# Designing an antibody against regulatory protein Cro

The starting design is an antibody Fv modelled against Cro from Enterobacterales.

Target: MEKIPLSEYVKLNGQANAARLVGVHQTAISKALRSGRQIFLIRQKDGTYKAEECRPFPSQKQSISRSGKISEV

Starting design: VH: EVQLVQSGAEVKKPGESLRISCKGSGYTFTDYFIEWVRQMPGKGLEWMGDIYSERDRTNYSPSFQGHVTISADKSISTAYLQWSSLKASDTAMYYCAREEADDVTGMDYWGQGTLVTVSS VL: DIVMTQTPLSLPVTPGEPASISCKSSQSILENQNVVGDVTWYLQKPGQSPQLLIYWTSKRASGVPDRFSGSGSGTDFTLKISRVEAEDVGVYYCQNEIFLPITFGQGTKLEIK

Computed backbone of the complex, before any changes:
């Protein structure tokens, strides 16, 4: 599906436009970017956007690789 | 009760290395940035950089990039600010503060500060 | 970098009187946005660490008396104290965290005259 990294969208369109698109304050976009979390904007069929975070699997609670590999246990 | 406790005051000479610490307690350390703020004697607040320990992500002010290193050990809820070679101009009060990563709340709790004095 | 400019830098006030502190962000941040971000205000009392007063431009932090209020939009933000008390003495800082680097205003020293 069409998804774009938040960082790429902001580079092209600015933080204020990203905030409007997601429905949050601009400062929340700034924090998301500086946290290093993997956030993507996902275009819906009706042309609206949702934001989703990809998190490493498995989680750090177990024994994990920060690359998100399924290699713990 | 949320607390940020910093390491004690330091007296150093130019060229020496130093690492100061900021230990958080009473909250989930990995939910927050730890921000480092310098206050030179008689001056205002200057942001130095931060770390989000959940993702081991650091950000530096351009003014401090390459001069300091910010790190954390999330297993003991502690952030660090480190110089490999101190300058006399590094004489200042250094604060750590936490800032929630998922909410717009500002720096709601601050450490007590660490006074660093660098003189020959 | 976003420059936060506070006025006045020194603010002597008679107890019981109102006080107002202005904070302006530099024009460079407006080129990239159509919506005002947040300004955060801190108070540093003599000999103490800074403490959070106002976040999200107008929301009071926990424990902050309602005589403190924040407002503003665009590049212009204001902190108001409706009736200054002796415990309000210190240096007030506004802060930008819309863009990195995070920047503070120069500080406004509030004193009782």
């Amino acid at each position: 599906m069409e998804k774009i990294p938040l960082s790429e969208y902001v580079k092209l369109n600015g933080q204020a436009n990203a905030a409007r698109l997601v429905g949050v304050h601009q400062t929340a976009i700034s924090k998301a970017l500086r946290s290093g979390r993997q956030i993507f904007l996902i275009r819906q069929k009706d042309g609206t956007y949702k934001a989703e975070e990809c998190r490493p699997f498995p989680s750090q609670k177990q024994s994990i690789s920060r690359s998100g590999k399924i290699s713990e246990v | 009760e949320v607390q940020l406790v910093q390491s004690g005051a330091e007296v150093k000479k130019p060229g020496e290395s130093l690492r100061i610490s900021c230990k958080g307690s009473g909250y989930t350390f990995t939910d927050y940035f730890i921000e480092w703020v310098r206050q030179m004697p008689g001056k205002g607040l200057e942001w130095m950089g931060d770390i989000y320990s959940e993702r081991d992500r650091t950000n530096y002010s351009p003014s401090f990039q390459g001069h300091v290193t910010i790190s954390a050990d999330k297993s003991i809820s502690t952030a660090y600010l480190q110089w490999s070679s101190l300058k006399a101009s590094d004489t200042a009060m250094y604060y750590c503060a936490r800032e929630e990563a998922d909410d717009v709340t500002g720096m709601d709790y601050w450490g007590q500060g660490t006074l660093v004095t660098v003189s020959s | 970098d976003i420059v936060m400019t506070q006025t006045p830098l020194s603010l002597p006030v008679t107890p019981g009187e109102p006080a107002s502190i202005s904070c302006k962000s530099s024009q460079s941040i407006l080129e990239n946005q159509n919506v005002v971000g947040d300004v955060t205000w801190y108070l540093q009392k003599p000999g103490q660490s800074p403490q959070l007063l106002i976040y999200w431009t107008s929301k009071r932090a926990s424990g902050v008396p309602d005589r403190f209020s924040g407002s503003g939009s665009g590049t212009d933000f204001t902190l108001k104290i409706s009736r200054v008390e002796a415990e309000d003495v210190g240096v007030y800082y506004c802060q930008n965290e819309i863009f990195l680097p995070i920047t503070f205003g120069q500080g406004t020293k509030l004193e009782i005259k």

Heavy- and light-chain residues are prefixed H: and L: and numbered sequentially along each chain; unprefixed residues are the target's. The Fv sits on the helix running from Q26 to S35. H:E35, H:D50, H:E99 and L:E97 form salt bridges with R34, while the light chain also reaches Q15 and H25.

All structures and binding changes here are computed, not measured in the lab. Each mutant is compared with the parent, the best design so far.

## H:R55K, H:D103G and L:L100I

Problem: H:R55 touches R37 and pairs with E53, H:D103's backbone hydrogen-bonds to K31, and L:L100 touches R34. Would these replacements be predicted to mature affinity?

Solution: No, predicted affinity stays flat, and the parent stays. All three positions keep their contacts, probably because charge, backbone and hydrophobicity are respectively preserved. H:V104 loses T27.

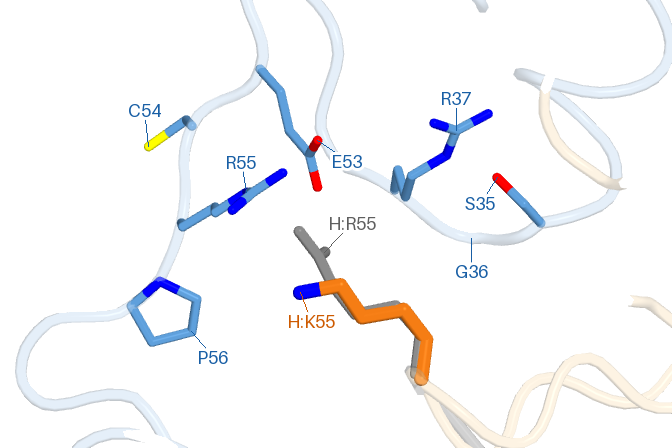
H:R55K near R37 and E53, with the old side chain gray, the new one orange and target residues blue. These views use one predicted model apiece and draw its polar contacts as dashes; only those that persist from model to model count as bonds in the text.

## L:E31D

Problem: L:E31, in CDR-L1, makes no consistent target contact. What would you expect shortening it to do to binding?

Solution: Probably nothing, so the parent stays. The aspartate touches A16, apparently to little effect.

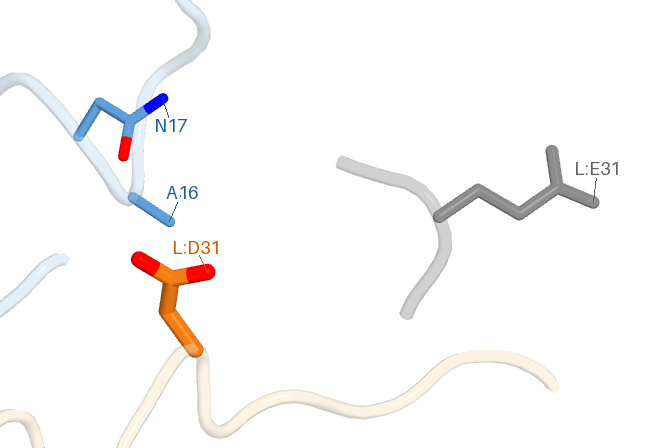
L:E31D near A16 and N17, with the old binder overlaid on the new pose.

## H:N59W

Problem: H:N59, in CDR-H2, rests against R34 and hydrogen-bonds to its backbone. Would you expect tryptophan to destabilise the complex?

Solution: Yes, the complex is likely destabilised, and the parent stays. Both contacts persist, so they do not explain the decline.

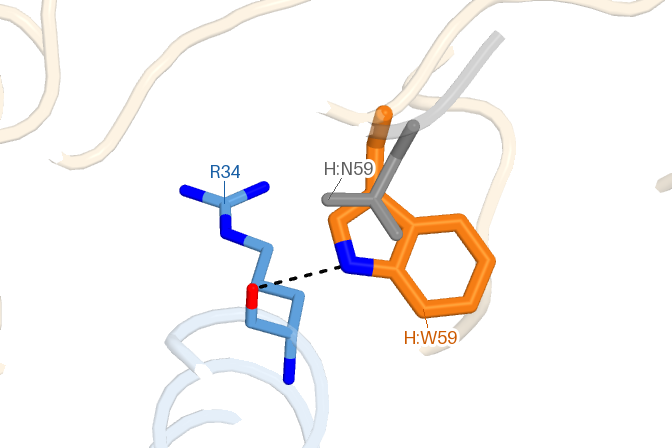
H:N59W beside R34.

## L:I98V

Problem: L:I98, in CDR-L3, lies against Q26, and its backbone hydrogen-bonds to Q15 and S30. Does valine improve predicted binding?

Solution: Yes, predicted binding goes up, and this mutant becomes the parent. Valine keeps those contacts. L:V36 gains a backbone hydrogen bond to Q26, while L:D38 loses its bond to T27. The smaller side chain may let CDR-L1 settle against Q26.

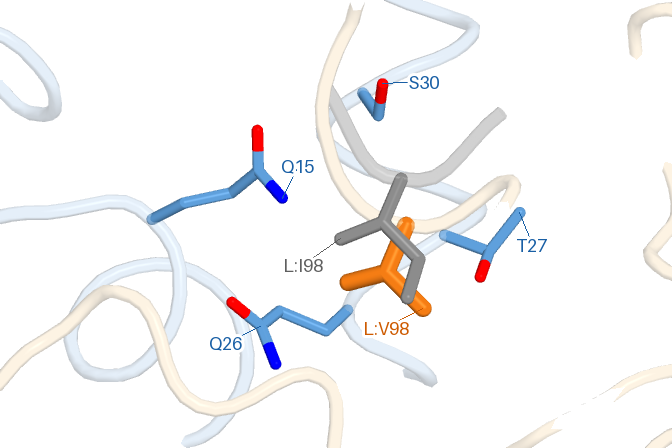
L:I98V among Q15, Q26, T27 and S30.

## H:F33Y, H:E54R and H:T105A

Problem: H:F33, in CDR-H1, lies against K31, R34 and S35. H:E54 has no consistent contact, and H:T105 grazes K31. Do these replacements improve the modelled binder?

Solution: It appears not; predicted binding worsens greatly, and the parent stays. The pose shifts: H:Y33 leaves R34 and hydrogen-bonds to R37, while H:E35 and H:D50 gain salt bridges to K31. Neither H:R54 nor H:A105 holds a contact. Disturbed packing around R34 may be responsible, but no replacement is isolated.

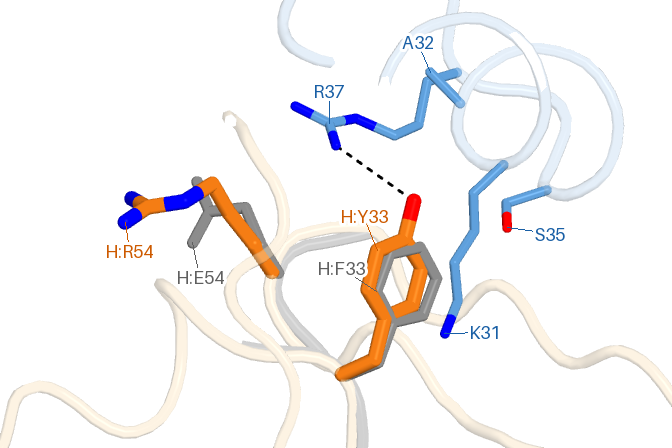
H:F33Y and H:E54R with K31, S35 and R37, the old binder overlaid on the new pose.

## H:F33W, H:Y52W and L:W56M

Problem: H:F33 covers K31, R34 and S35, H:Y52 touches S35 and R37, and L:W56 meets H25. Would these replacements be expected to mature affinity?

Solution: No, predicted affinity erodes sharply, and the parent stays. No reliable pose emerges, so contacts offer no explanation. Two larger rings might crowd the helix.

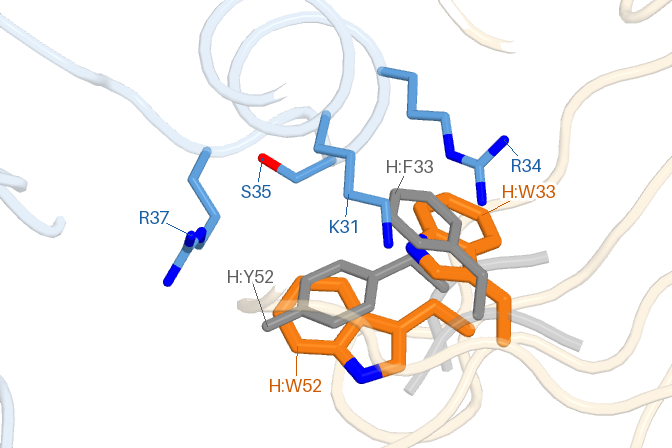
H:F33W and H:Y52W with K31, R34, S35 and R37.

## H:F33V, H:D102S and L:L100M

Problem: H:F33 and L:L100 both touch R34, and H:D102 pairs with R37. What would you expect these replacements to do to binding?

Solution: Probably weaken it greatly, so the parent stays. The mutant cannot be placed with confidence. Removing both a ring and a charge could cost too much, though their effects cannot be separated.

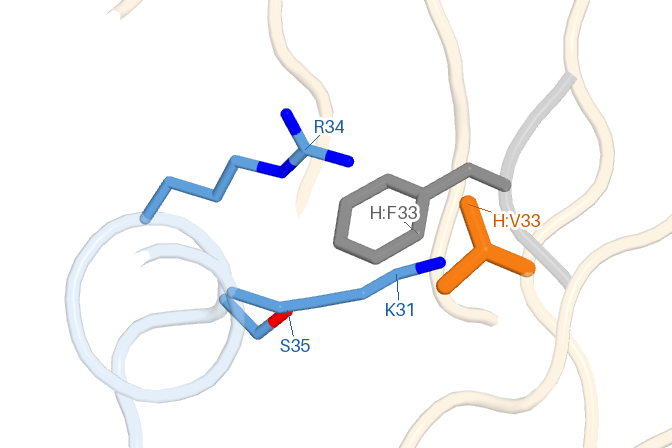
H:F33V with K31, R34 and S35.

## H:R57T, H:N59D and L:E97D

Problem: H:R57 lies on S35 and G36, H:N59 hydrogen-bonds to R34's backbone, and L:E97 touches T27. Would you expect these replacements to destabilise the complex?

Solution: Yes, it is likely much less stable, and the parent stays. H:T57 hydrogen-bonds to S35's backbone, H:D59 pairs with R34, and L:D97 keeps T27. However, the pose shifts, H:E99 loses its R34 salt bridge, and two CDR-H3 backbone bonds to K31 vanish. The new charge pair may compete with the existing network.

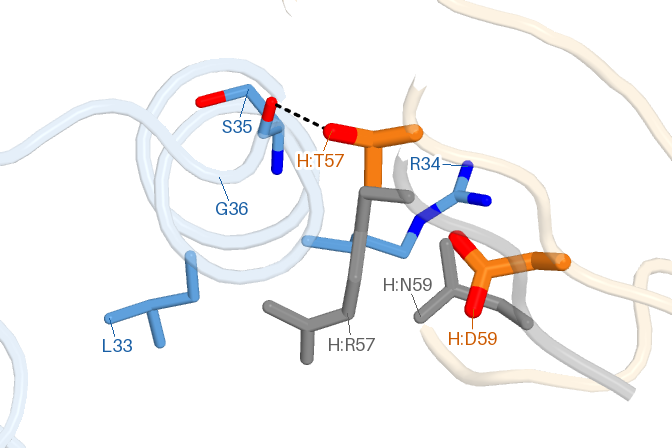
H:R57T and H:N59D beside R34, S35 and G36.

## H:E99H, H:D103T and L:D38Y

Problem: H:E99 forms salt bridges with K31 and R34, H:D103's backbone bonds to K31, and L:D38 hydrogen-bonds to H25. Do these replacements improve predicted binding?

Solution: No, predicted binding is far worse, and the parent stays. There is no dependable pose to inspect, but removing three acids plausibly suits this basic surface poorly.

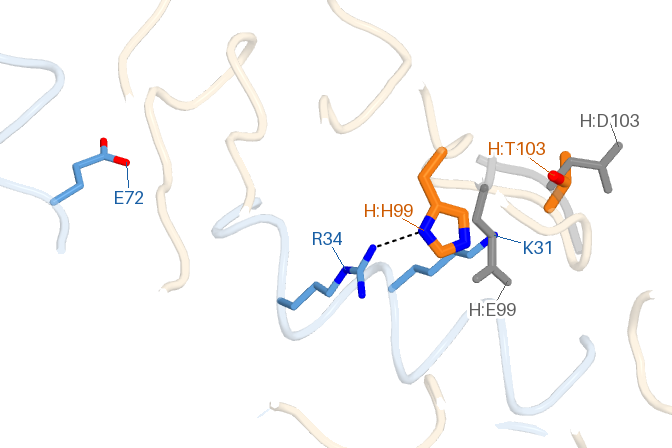
H:E99H and H:D103T with K31 and R34.

## H:T105G, L:E31D and L:G37T

Problem: H:T105 grazes K31, while L:E31 and L:G37 have no consistent contacts. Do these replacements improve the modelled binder?

Solution: It appears so, and this mutant becomes the parent. L:T37 hydrogen-bonds to Q26 through both side chain and backbone, H:G105 brushes T27 and K31, and L:D31 stays clear. L:D38 gains a backbone bond to Q26, and L:Q33 reaches N13. H:V104 takes over H:D103's backbone bond to K31, while H:D102 loses R37. Extra bonding to Q26 is a plausible cause, though threonine is never tested alone.

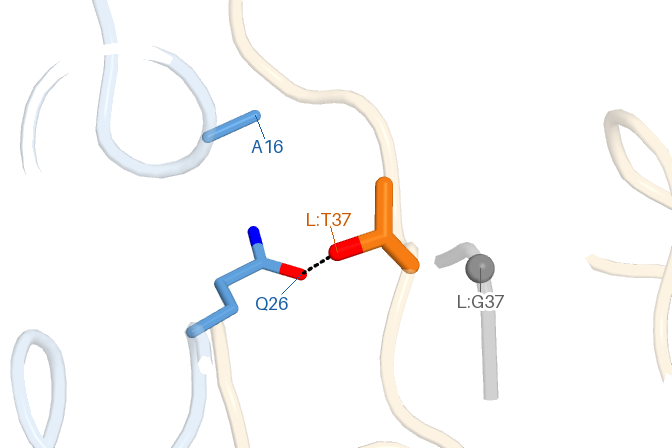
L:G37T near A16 and Q26.

## H:Y52F

Problem: H:Y52, in CDR-H2, rests on S35 and R37. Would removing its hydroxyl be predicted to mature affinity?

Solution: No, predicted affinity stays flat, and the parent stays. Phenylalanine keeps both contacts, suggesting the hydroxyl is dispensable. L:Q33 loses a bond to G14's backbone.

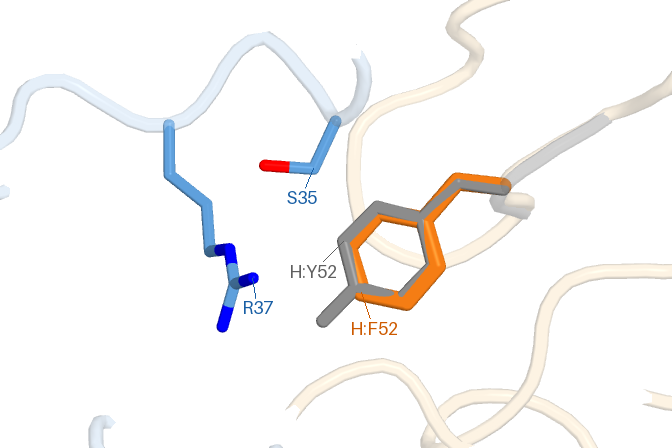
H:Y52F beside S35 and R37, with the old binder overlaid on the new pose.

## H:R57Y

Problem: H:R57 lies along R34, S35 and G36. What would you expect tyrosine to do to binding?

Solution: Probably nothing, so the parent stays. The ring covers the same residues, suggesting that packing here needs no positive charge.

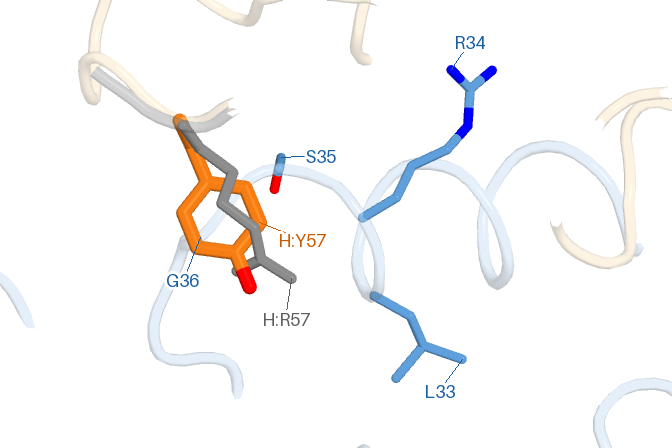
H:R57Y beside R34, S35 and G36.

## L:V36I

Problem: L:V36, in CDR-L1, only brushes Q26. Would you expect isoleucine to destabilise the complex?

Solution: No, stability likely stays the same, as does the parent. Isoleucine also just brushes Q26, so its extra carbon seems to add little. Contacts from H:R57 to G36 and L:Q33 to G14 lapse.

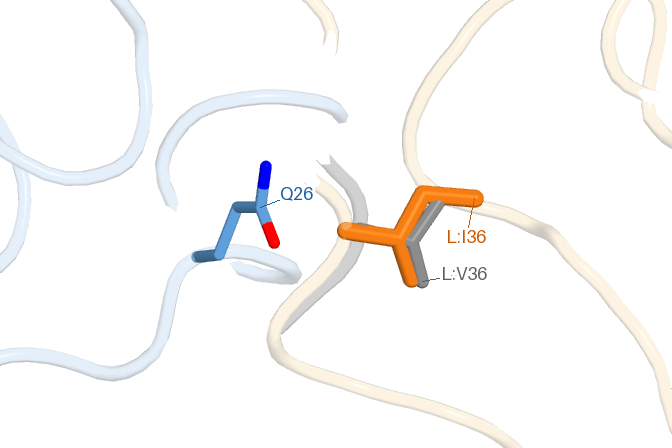
L:V36I beside Q26.

## H:F33D

Problem: H:F33 lies against K31, R34 and S35. Does aspartate improve predicted binding?

Solution: No, predicted binding is far worse, and the parent stays. H:D33 pairs with K31 and H:D102 regains R37, but H:E35 and H:D50 both lose their salt bridges to R34. Phenylalanine probably helps seat R34 among these acids, consistent with the poor showing of mutants carrying tyrosine, tryptophan or valine here.

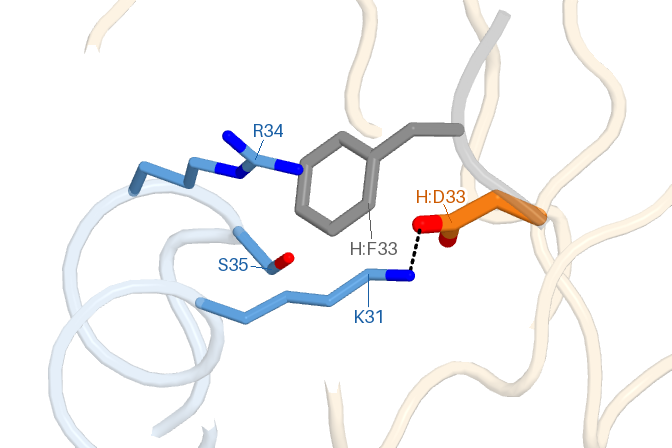
H:F33D with K31, R34 and S35.

## H:R55G, L:F99E and L:L100I

Problem: H:R55 touches R37 and pairs with E53, though it sits near the target's own R55. L:F99 touches Q15, and L:L100 touches R34. Do these replacements improve the modelled binder?

Solution: It appears not; predicted binding worsens, and the parent stays. H:G55 and L:E99 lose hold of the target, and L:V98 loses Q26 and T27, although H:D103 gains V24 and H25. L:I100 keeps R34 and appeared earlier in a neutral mutant, so suspicion falls on the other two replacements.

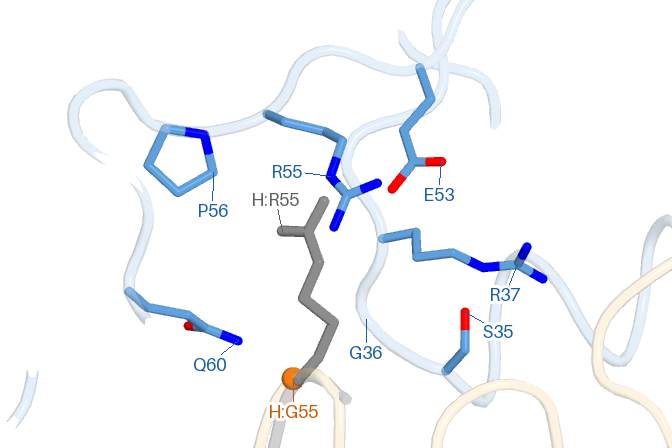
H:R55G near R37, E53 and the target's R55.

## What this target wants

The best design carries H:T105G, L:E31D, L:G37T and L:I98V. It is predicted to bind far better than the start, with a confidently modelled interface.

Final design: VH: EVQLVQSGAEVKKPGESLRISCKGSGYTFTDYFIEWVRQMPGKGLEWMGDIYSERDRTNYSPSFQGHVTISADKSISTAYLQWSSLKASDTAMYYCAREEADDVGGMDYWGQGTLVTVSS VL: DIVMTQTPLSLPVTPGEPASISCKSSQSILDNQNVVTDVTWYLQKPGQSPQLLIYWTSKRASGVPDRFSGSGSGTDFTLKISRVEAEDVGVYYCQNEVFLPITFGQGTKLEIK

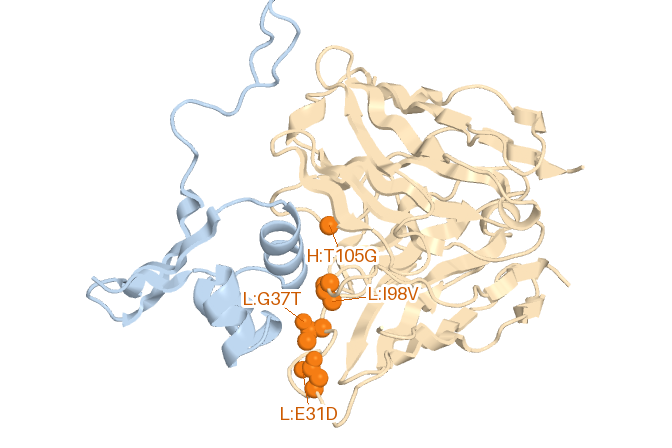
The final complex, with the target pale blue, the binder pale orange and side chains that differ from the start as orange spheres.

The predictions favor surrounding R34 with acids at H:35, H:50 and H:99, flanked by phenylalanine at H:33 and leucine or isoleucine at L:100. On the light-chain side, they favor valine at L:98 and hydrogen bonding to H25, Q26 and T27, supplied by L:T37, L:D38 and the CDR-L1 backbone.

There appears to be latitude for either basic residue at H:55, tyrosine or phenylalanine at H:52, and arginine or tyrosine at H:57. The predictions argue against replacing H:F33, putting tryptophan at H:59, stripping several interface acids at once, or adding salt bridges at the expense of those already holding R34.